The target is the beta sliding clamp from Coriobacteriales.

Target sequence: MRFTVSQSSLAKALSVVSKGIASHSTIPVLGGILMRASNGTLEMQTSDLDTSIRHKIAANVEEEGETVISGRMLSNVVKNLQDAAVTFDGGEGTINVTCDKSSFHLNTLNASEFPSFPEIAMERSVELPCDALSEMVDKVYKVTSRDTSRPVLAGILLNVEENCVRLVATDSYRLVVCDTNVETSSLEGTFEMIIPGTAFHDVLSLPSDSATVIIGATTNQVIFVSGNTTYVSRRIEGTFPNYKQLLPSSCLTTMRTKVADLAGALRRVSSIATSNSAVRFDVDPDAGLVTLSSTSPDQGDAREQVNVEVEGEANSICMNYRYVGDCVGALSQDSEVTLELQQSMRPGVFKSYGKINYLYLLMPVRM

Starting minibinder: DDLEDELFSFMFRFLIQLGGADDWDEAFDELEERFLDEFGSDEETRRRIRRWFDNPDNRRDFLDWFR

A model of the two together, with the target as the first chain:
Amino acid sequence: MRFTVSQSSLAKALSVVSKGIASHSTIPVLGGILMRASNGTLEMQTSDLDTSIRHKIAANVEEEGETVISGRMLSNVVKNLQDAAVTFDGGEGTINVTCDKSSFHLNTLNASEFPSFPEIAMERSVELPCDALSEMVDKVYKVTSRDTSRPVLAGILLNVEENCVRLVATDSYRLVVCDTNVETSSLEGTFEMIIPGTAFHDVLSLPSDSATVIIGATTNQVIFVSGNTTYVSRRIEGTFPNYKQLLPSSCLTTMRTKVADLAGALRRVSSIATSNSAVRFDVDPDAGLVTLSSTSPDQGDAREQVNVEVEGEANSICMNYRYVGDCVGALSQDSEVTLELQQSMRPGVFKSYGKINYLYLLMPVRM
Amino acid sequence: DDLEDELFSFMFRFLIQLGGADDWDEAFDELEERFLDEFGSDEETRRRIRRWFDNPDNRRDFLDWFR
Repeated sequence: MRFTVSQSSLAKALSVVSKGIASHSTIPVLGGILMRASNGTLEMQTSDLDTSIRHKIAANVEEEGETVISGRMLSNVVKNLQDAAVTFDGGEGTINVTCDKSSFHLNTLNASEFPSFPEIAMERSVELPCDALSEMVDKVYKVTSRDTSRPVLAGILLNVEENCVRLVATDSYRLVVCDTNVETSSLEGTFEMIIPGTAFHDVLSLPSDSATVIIGATTNQVIFVSGNTTYVSRRIEGTFPNYKQLLPSSCLTTMRTKVADLAGALRRVSSIATSNSAVRFDVDPDAGLVTLSSTSPDQGDAREQVNVEVEGEANSICMNYRYVGDCVGALSQDSEVTLELQQSMRPGVFKSYGKINYLYLLMPVRM
Repeated sequence: DDLEDELFSFMFRFLIQLGGADDWDEAFDELEERFLDEFGSDEETRRRIRRWFDNPDNRRDFLDWFR
């Protein structure tokens, strides 16, 4: 096998496919990248048996063939190469890699031992803008559960109906919903699917040559296609919670403030939190203030007041400061956030409206 | 109060796990059963749990939250 690609094109391609390399596998080829040169194209594949990634780039192919190269080794070599043409020659036990005055002999693995790429015939799919989805996934991803006893909660619910795209995630302590309108939708009816949170986040974090991603499924797999990249993950079994039934119908207290002011106050007040994860909110309608406070028996206490617009009665809530931080961190500092409070020990509901509407429901903690 | 705080935390987790209900009265009865199983370690605690769930105001407040 003999082919030539630019260093910059190859380095970008490696950043895409590296997400599918097995971290700790007893199967040596899964630590590697399948490289197949044919028809003016370099095809690269990775797999950890749960995730499979295929990516294609243009190449000057002098001799067709395939091999497997260690992903860690190839990535380390290529990222340190000169910005010049990179030539690969060989692939039967060893391969020569040359770039400018640099030359490497790398060991290869047998390409016949590499797993076949999954079939990608989808029954139904949706094509969505990458930029909008990336922003939405960034807002909900941290809320997905890592509890293996409830694998459906490791997923993000994707719902597409007409011009509305909605994402939902929960870990049983907090629940996030975000939605936005897209200018056009080619869907007939409703598209709804549980997408693995890690797969969704990884796919949208990759460098992309396309403004859109196609999302669909087979019986056992979730499939993403964007430009020259195909990303395949295992399908999550189960039924996603009916989150609409879990949203409170009313509230006793509403406070509204700038995200930047709340985020700053939270960061300062929670700086003393070492063993206690709680922050207390005390809403005072008469003063137009919320008081944030934190107490650590070993470190002391902190308090800060924030100017707020308040409707309703005086109220208080204690919440996990990291979970509050995830909410305010998901919002633009220039935006506003509303916190809705109810009776004691009922959830707090954060809301922010904009191009992407955001709702974050957070269970209180005891102080 | 510690028991009631634990109940409200458990209630939300239960509702997420349940995923929705066609009959919220049955959901309330199931919540009691599961809470007793997890937190009813002694007879006094079990008695406090049953008393809370037998209070019709608590059932009404639960049903009103989601309707």

All structures and changes in binding described here are computed predictions, not measurements.

## Variant 1: D2E

The first edit is D2E, and the result is predicted to bind about as tightly as the starting design. This lengthens an acidic side chain in binder helix 1, but neither version can be placed reliably on the target. The starting design remains the template, the best design so far, on which the next variant is built.

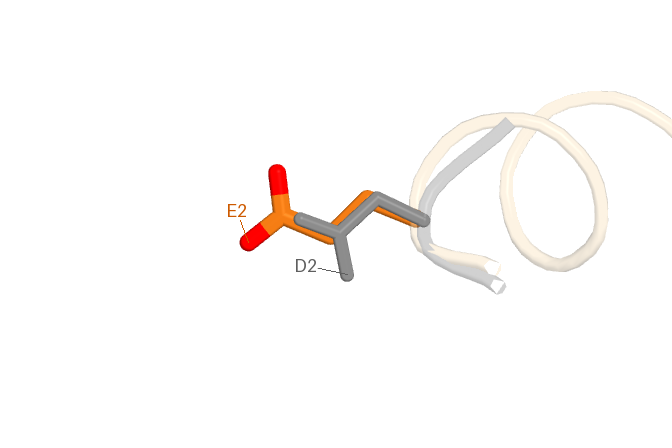
D2E, with the old binder laid onto the new pose and no target residue near enough to draw; close-ups show old side chains in gray, new ones in orange and target residues in blue. Throughout, dashed lines are the polar contacts of just the one model drawn; some don't hold up in repeat predictions, and the text doesn't count them.

## Variant 2: S9L/Q17E

Checked in silico, S9L/Q17E looks like an upgrade. The binder now takes a defined pose, with Leu9 of helix 1 resting against target Met363 and Pro364, while its Glu17 has no steady partner. Replacing a small polar serine with leucine plausibly supplies a hydrophobic anchor, although the two edits are not tested separately. Both enter the template.

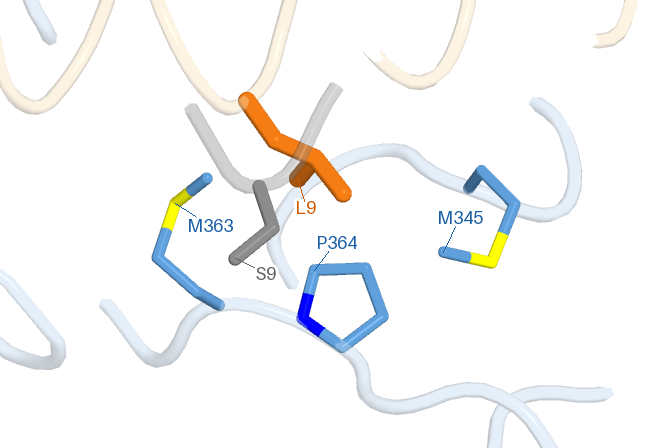
S9L beside target Met345, Met363 and Pro364.

## Variant 3: F12L/I16L/D64R

F12L/I16L/D64R appears beneficial to predicted binding. In helix 1, Leu12 keeps the phenylalanine's contacts with target Leu246 and Met363 and trades Leu361 for Pro347. Binder Leu16 stays against target Ser172 and Leu246 but lacks the isoleucine's packing with Leu153 and Pro241. Position 64, in helix 4, has no lasting target contact in either form.

Neighboring binder residues adjust: Leu9 shifts from target Met363 to Met345, and Arg13 gains target Tyr173 and Met363. Binder Phe8 loses target Pro347, and binder Gly19 loses a backbone hydrogen bond to target Asn242. The leucines may let the helix seat better, but no single edit can be credited. All three are kept.

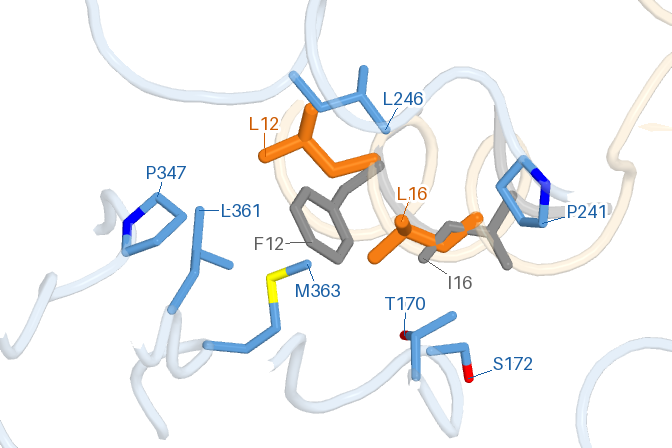
I16L and F12L among target Ser172, Pro241, Leu246, Pro347 and Met363.

## Variant 4: G19P/E33R/R51E

By the model's reckoning, G19P/E33R/R51E binds more weakly than the template. Gly19, in a binder loop, grazes the target from Thr239 to Asn242, whereas proline brushes only Thr239. The charge reversals in helices 2 and 3 have no steady target contact before or after. Proline may strain the loop, or the reversals may disturb the binder's fold. The template stays.

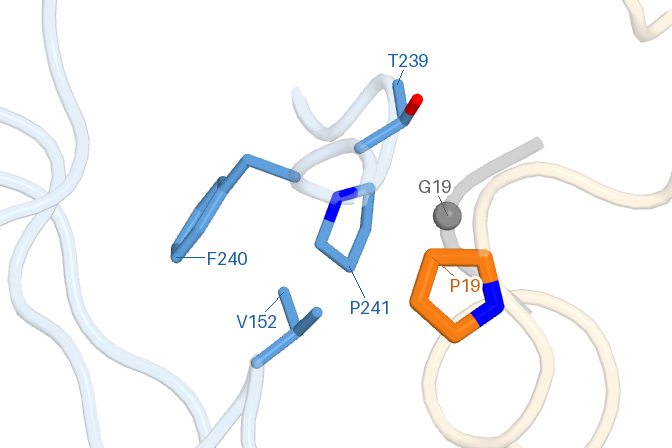
G19P near target Val152, Thr239, Phe240 and Pro241.

## Variant 5: F8Y

Predicted binding after F8Y is about the same. Either ring on helix 1 lies against target Arg346, a common pairing because aromatic faces suit arginine's flat, charged tip. The added hydroxyl seems to contribute little, and the template keeps Phe8.

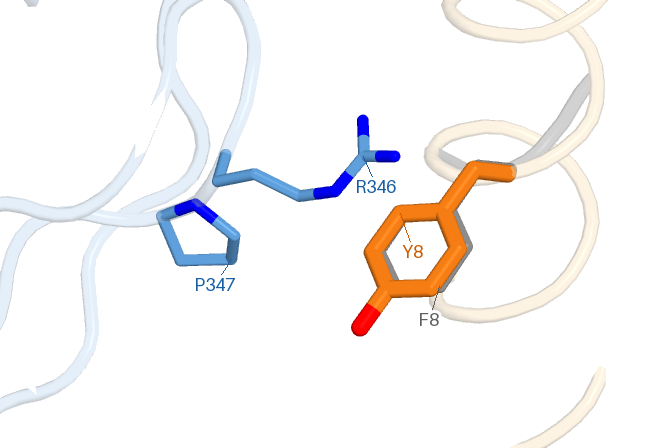
F8Y beside target Arg346 and Pro347.

## Variant 6: F8Q/L16T/E17H

The computed effect of F8Q/L16T/E17H on binding is severely detrimental, and no reliable pose remains. In the template, Phe8 meets target Arg346, and Leu16 meets target Ser172 and Leu246. Binder Glu17 by now forms a salt bridge with target Arg150 and a hydrogen bond to Ser172. Removing a ring, a hydrophobic side chain and a charge together probably undermines several supports of helix 1. The edits are dropped.

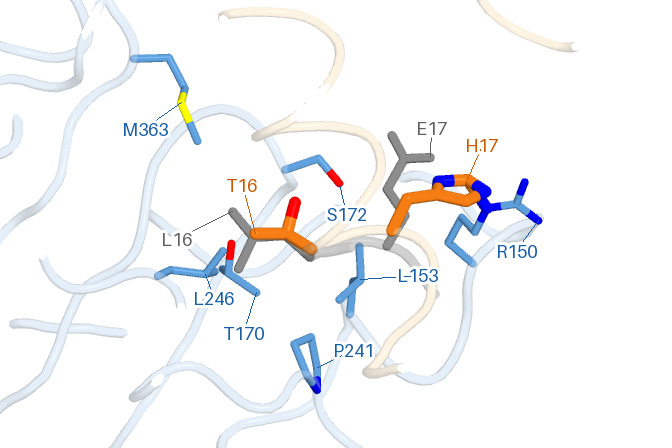
L16T and E17H with target Arg150, Ser172, Pro241 and Leu246.

## Variant 7: E6D/L9A

Next comes E6D/L9A, predicted to be a far looser binder than the template. Binder Glu6 pairs with target Arg366, and binder Leu9 covers target Met345 and Pro364. With both shortened, the binder has no dependable placement. Alanine is probably too small for that hydrophobic patch, though the shorter acid could also matter. The template is unchanged.

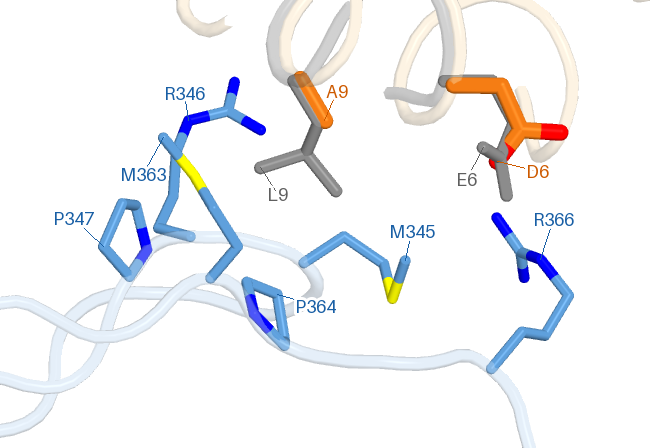
L9A and E6D laid onto the earlier design's pose, near target Met345, Pro364 and Arg366.

## Variant 8: F8E/L16Y

In silico, F8E/L16Y looks like a major downgrade, with no convincing pose. Glutamate might seem a natural partner for target Arg346, but it removes the ring that lies there. Tyrosine may also be too bulky for the space binder Leu16 fills by target Ser172 and Leu246. Either could be responsible, and neither is kept.

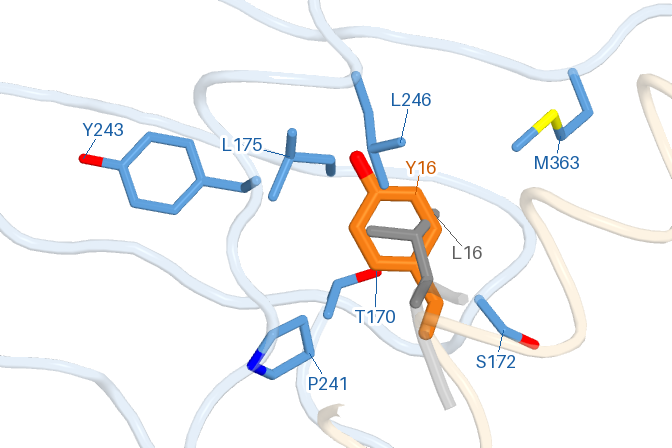
L16Y laid onto the earlier design's pose, among target Thr170, Ser172, Pro241 and Leu246.

## Variant 9: F8W/L15F

F8W/L15F appears detrimental to modelled binding. Binder Trp8 still lies on target Arg346, and Phe15, also in helix 1, keeps target Leu246 while adding Asn242. However, binder Leu12 loses its contact with Leu246. The larger rings may prop the helix away from the surface, so an added contact need not be a net gain. The template stands.

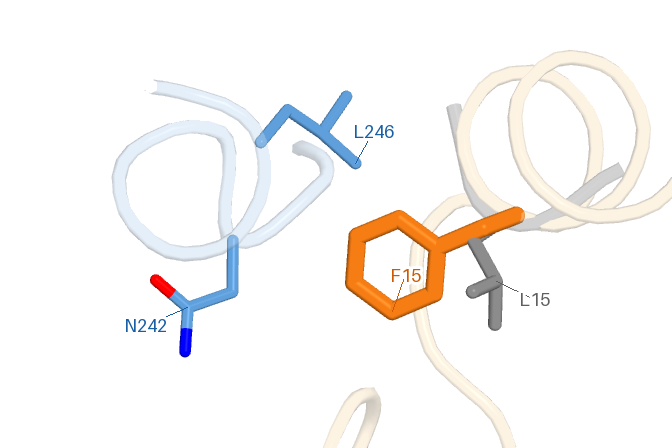
L15F beside target Asn242 and Leu246.

## Variant 10: F8Y/E17R

The model rates F8Y/E17R about as good a binder as the template. Binder Tyr8 keeps target Arg346. Binder Arg17 gives up the salt bridge to target Arg150 and the hydrogen bond to Ser172, yet touches both and makes a backbone hydrogen bond to Arg150. Binder Arg13 now bonds to target Ser172, while binder Trp65 leaves target Leu246. Gains and losses apparently cancel, suggesting that this salt bridge is dispensable. The edits are not adopted.

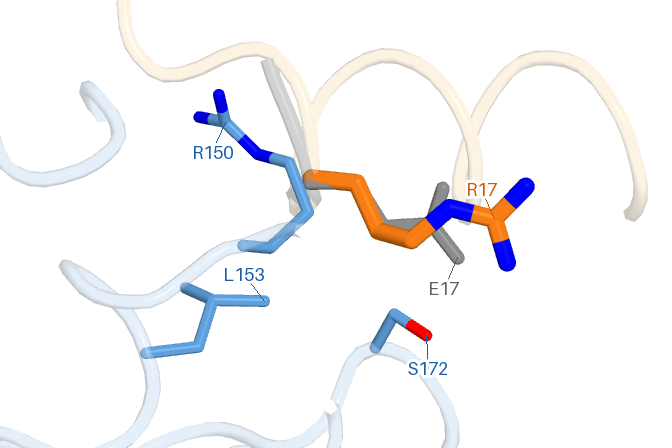
E17R with target Arg150, Leu153 and Ser172.

## Variant 11: L15V

Predicted binding after L15V is stronger. Binder Leu15 presses on target Leu246, whereas valine only skims target Pro241, and binder Trp65 also loses Leu246. These contacts do not explain the gain. A smaller side chain may relieve crowding, which would fit the poorer result of the variant containing Phe15. Val15 joins the template.

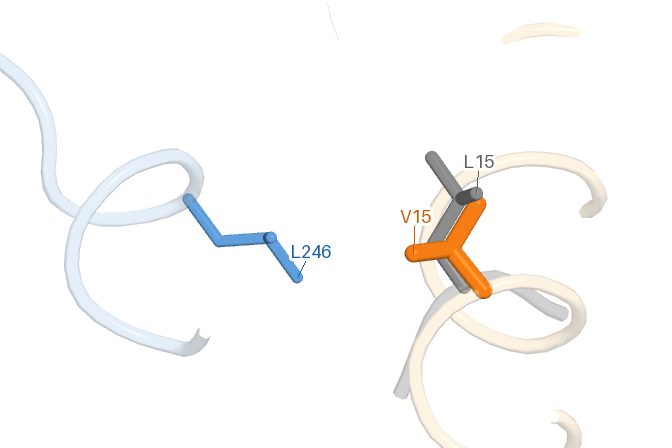
L15V near target Leu246.

## Variant 12: G19P

The modelled effect of G19P alone is strongly unfavorable. The loop residue exchanges its light touch on target Thr239 through Asn242 for packing against Val152, and binder Leu9 gains target Pro347. Since these additions do not compensate, the loop probably needs glycine's small size or backbone freedom. Proline may therefore have contributed to the loss in variant 4 too. Gly19 stays.

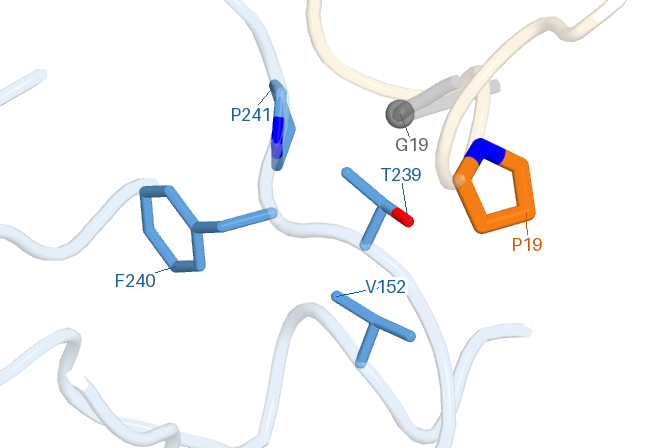
G19P with target Val152, Thr239, Phe240 and Pro241.

## Variant 13: F8E/L9W

With F8E/L9W, the binder is expected to hold the target far more loosely than the template does. It no longer settles into a clear pose. The ring against target Arg346 is gone, and tryptophan may overfill the leucine's site on target Met345 and Pro364. Both variants with binder Glu8 fare badly, but each carries a bulky second edit, so the cause is unresolved. Neither edit is retained.

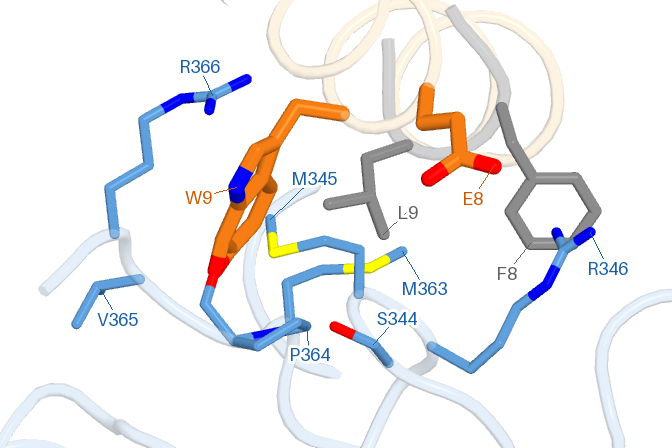
L9W and F8E near target Met345, Arg346, Met363 and Pro364.

## Variant 14: E6D/F8Y

Checked computationally, E6D/F8Y looks like an improvement. Binder Asp6 keeps the salt bridge to target Arg366 without the glutamate's packing, and binder Asp2 now lies against that arginine. Binder Tyr8 stays on target Arg346.

F8Y was neutral on an earlier template, which hints that the shorter acid or the combination helps. The tolerance of Asp6 also points to L9A as the likelier problem in variant 7. Both edits are carried forward.

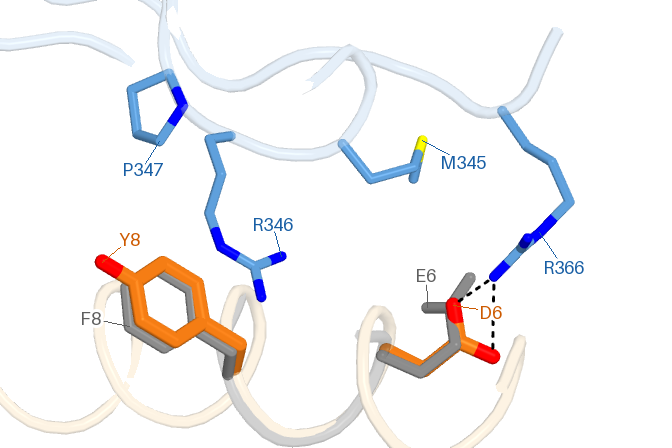
F8Y and E6D with target Met345, Arg346, Pro347 and Arg366.

## Variant 15: D2E/L18N

D2E/L18N appears to harm predicted binding. Binder Glu2 preserves the aspartate's salt bridge, packing and backbone hydrogen bond with target Arg366. Position 18 of helix 1 has no steady target partner either way. Elsewhere, binder Leu16 loses target Pro241, and binder Phe66 loses target Leu246. Asparagine favors helices less than leucine does and may loosen the binder's structure, though its effect is not isolated. The template is retained.

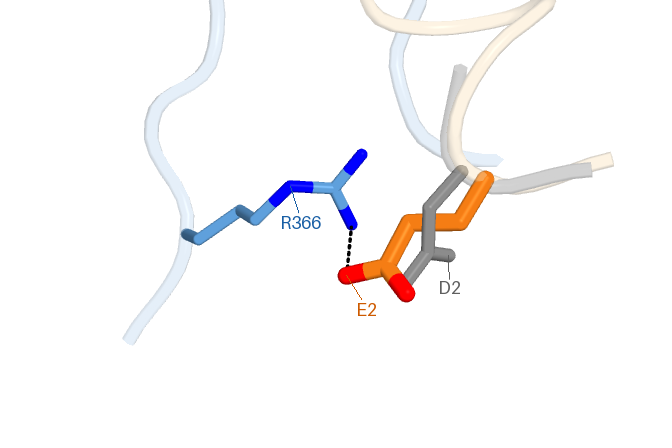
D2E beside target Arg366.

## Variant 16: F28I/W65F

By the model's estimate, F28I/W65F is a weaker binder than the template. Trp65 in helix 4 hydrogen-bonds with target Gln245, including its backbone. Phenylalanine lacks the indole NH and scarcely reaches that residue, and binder Leu16 again loses target Pro241. The lost bonding is a plausible cause, but position 28 in helix 2, which makes no steady target contact, could act through the fold. Both edits are discarded.

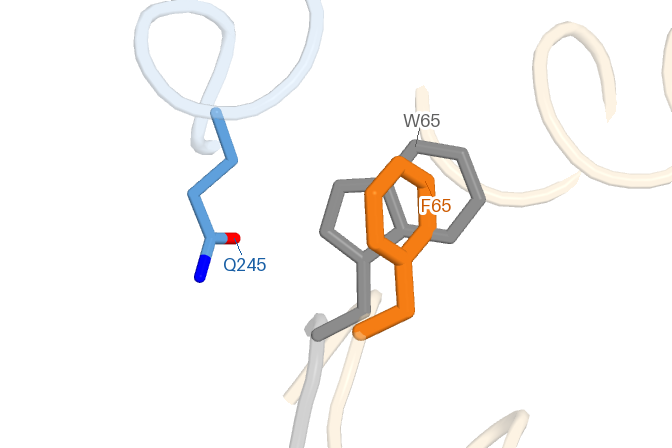
W65F beside target Gln245.

## What the predictions favor

The best design is variant 14, carrying E6D/F8Y/S9L/F12L/L15V/I16L/Q17E/D64R. It is predicted to bind far better than the start, with a confidently modelled interface.

Final sequence: DDLEDDLYLFMLRFVLELGGADDWDEAFDELEERFLDEFGSDEETRRRIRRWFDNPDNRRDFLRWFR

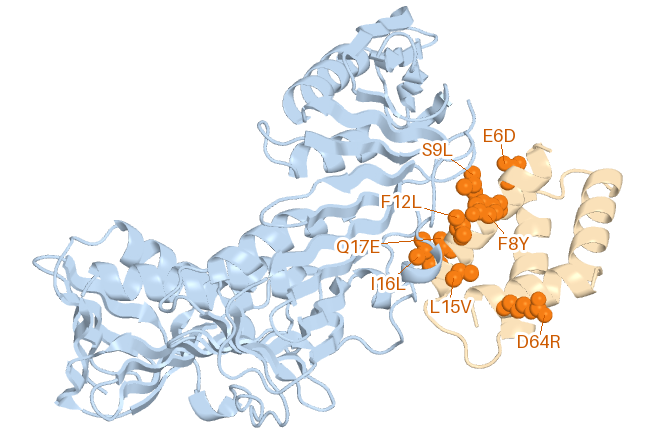
The final complex, with the target in pale blue, the binder in pale orange and side chains that differ from the start as orange spheres.

The predictions favor a helix with a stripe of medium-sized hydrophobic side chains: Leu9 on target Met345, Pro347 and Pro364, Leu12 on target Leu246, Pro347 and Met363, and Leu16 on target Ser172, Pro241 and Leu246. Beside them, phenylalanine or tyrosine at binder position 8 suits target Arg346.

Polar contacts border this stripe. Binder Asp2 and Asp6 pair with target Arg366, binder Asp5 pairs with target Arg346, and binder Arg13 hydrogen-bonds to target Tyr173. Binder Glu17 meets target Arg150 and Ser172, though arginine is tolerated in its place. From helix 4, Trp65 bonds with target Gln245 and Phe66 rests on target Leu246.

The predictions also prefer valine to leucine at binder position 15 and disfavor proline in place of Gly19. Less certainly, because these edits come in combinations, they argue against polar residues at 8, much smaller or larger residues at 9 and 16, a large ring at 15, and replacing Leu18, Phe28 or Trp65.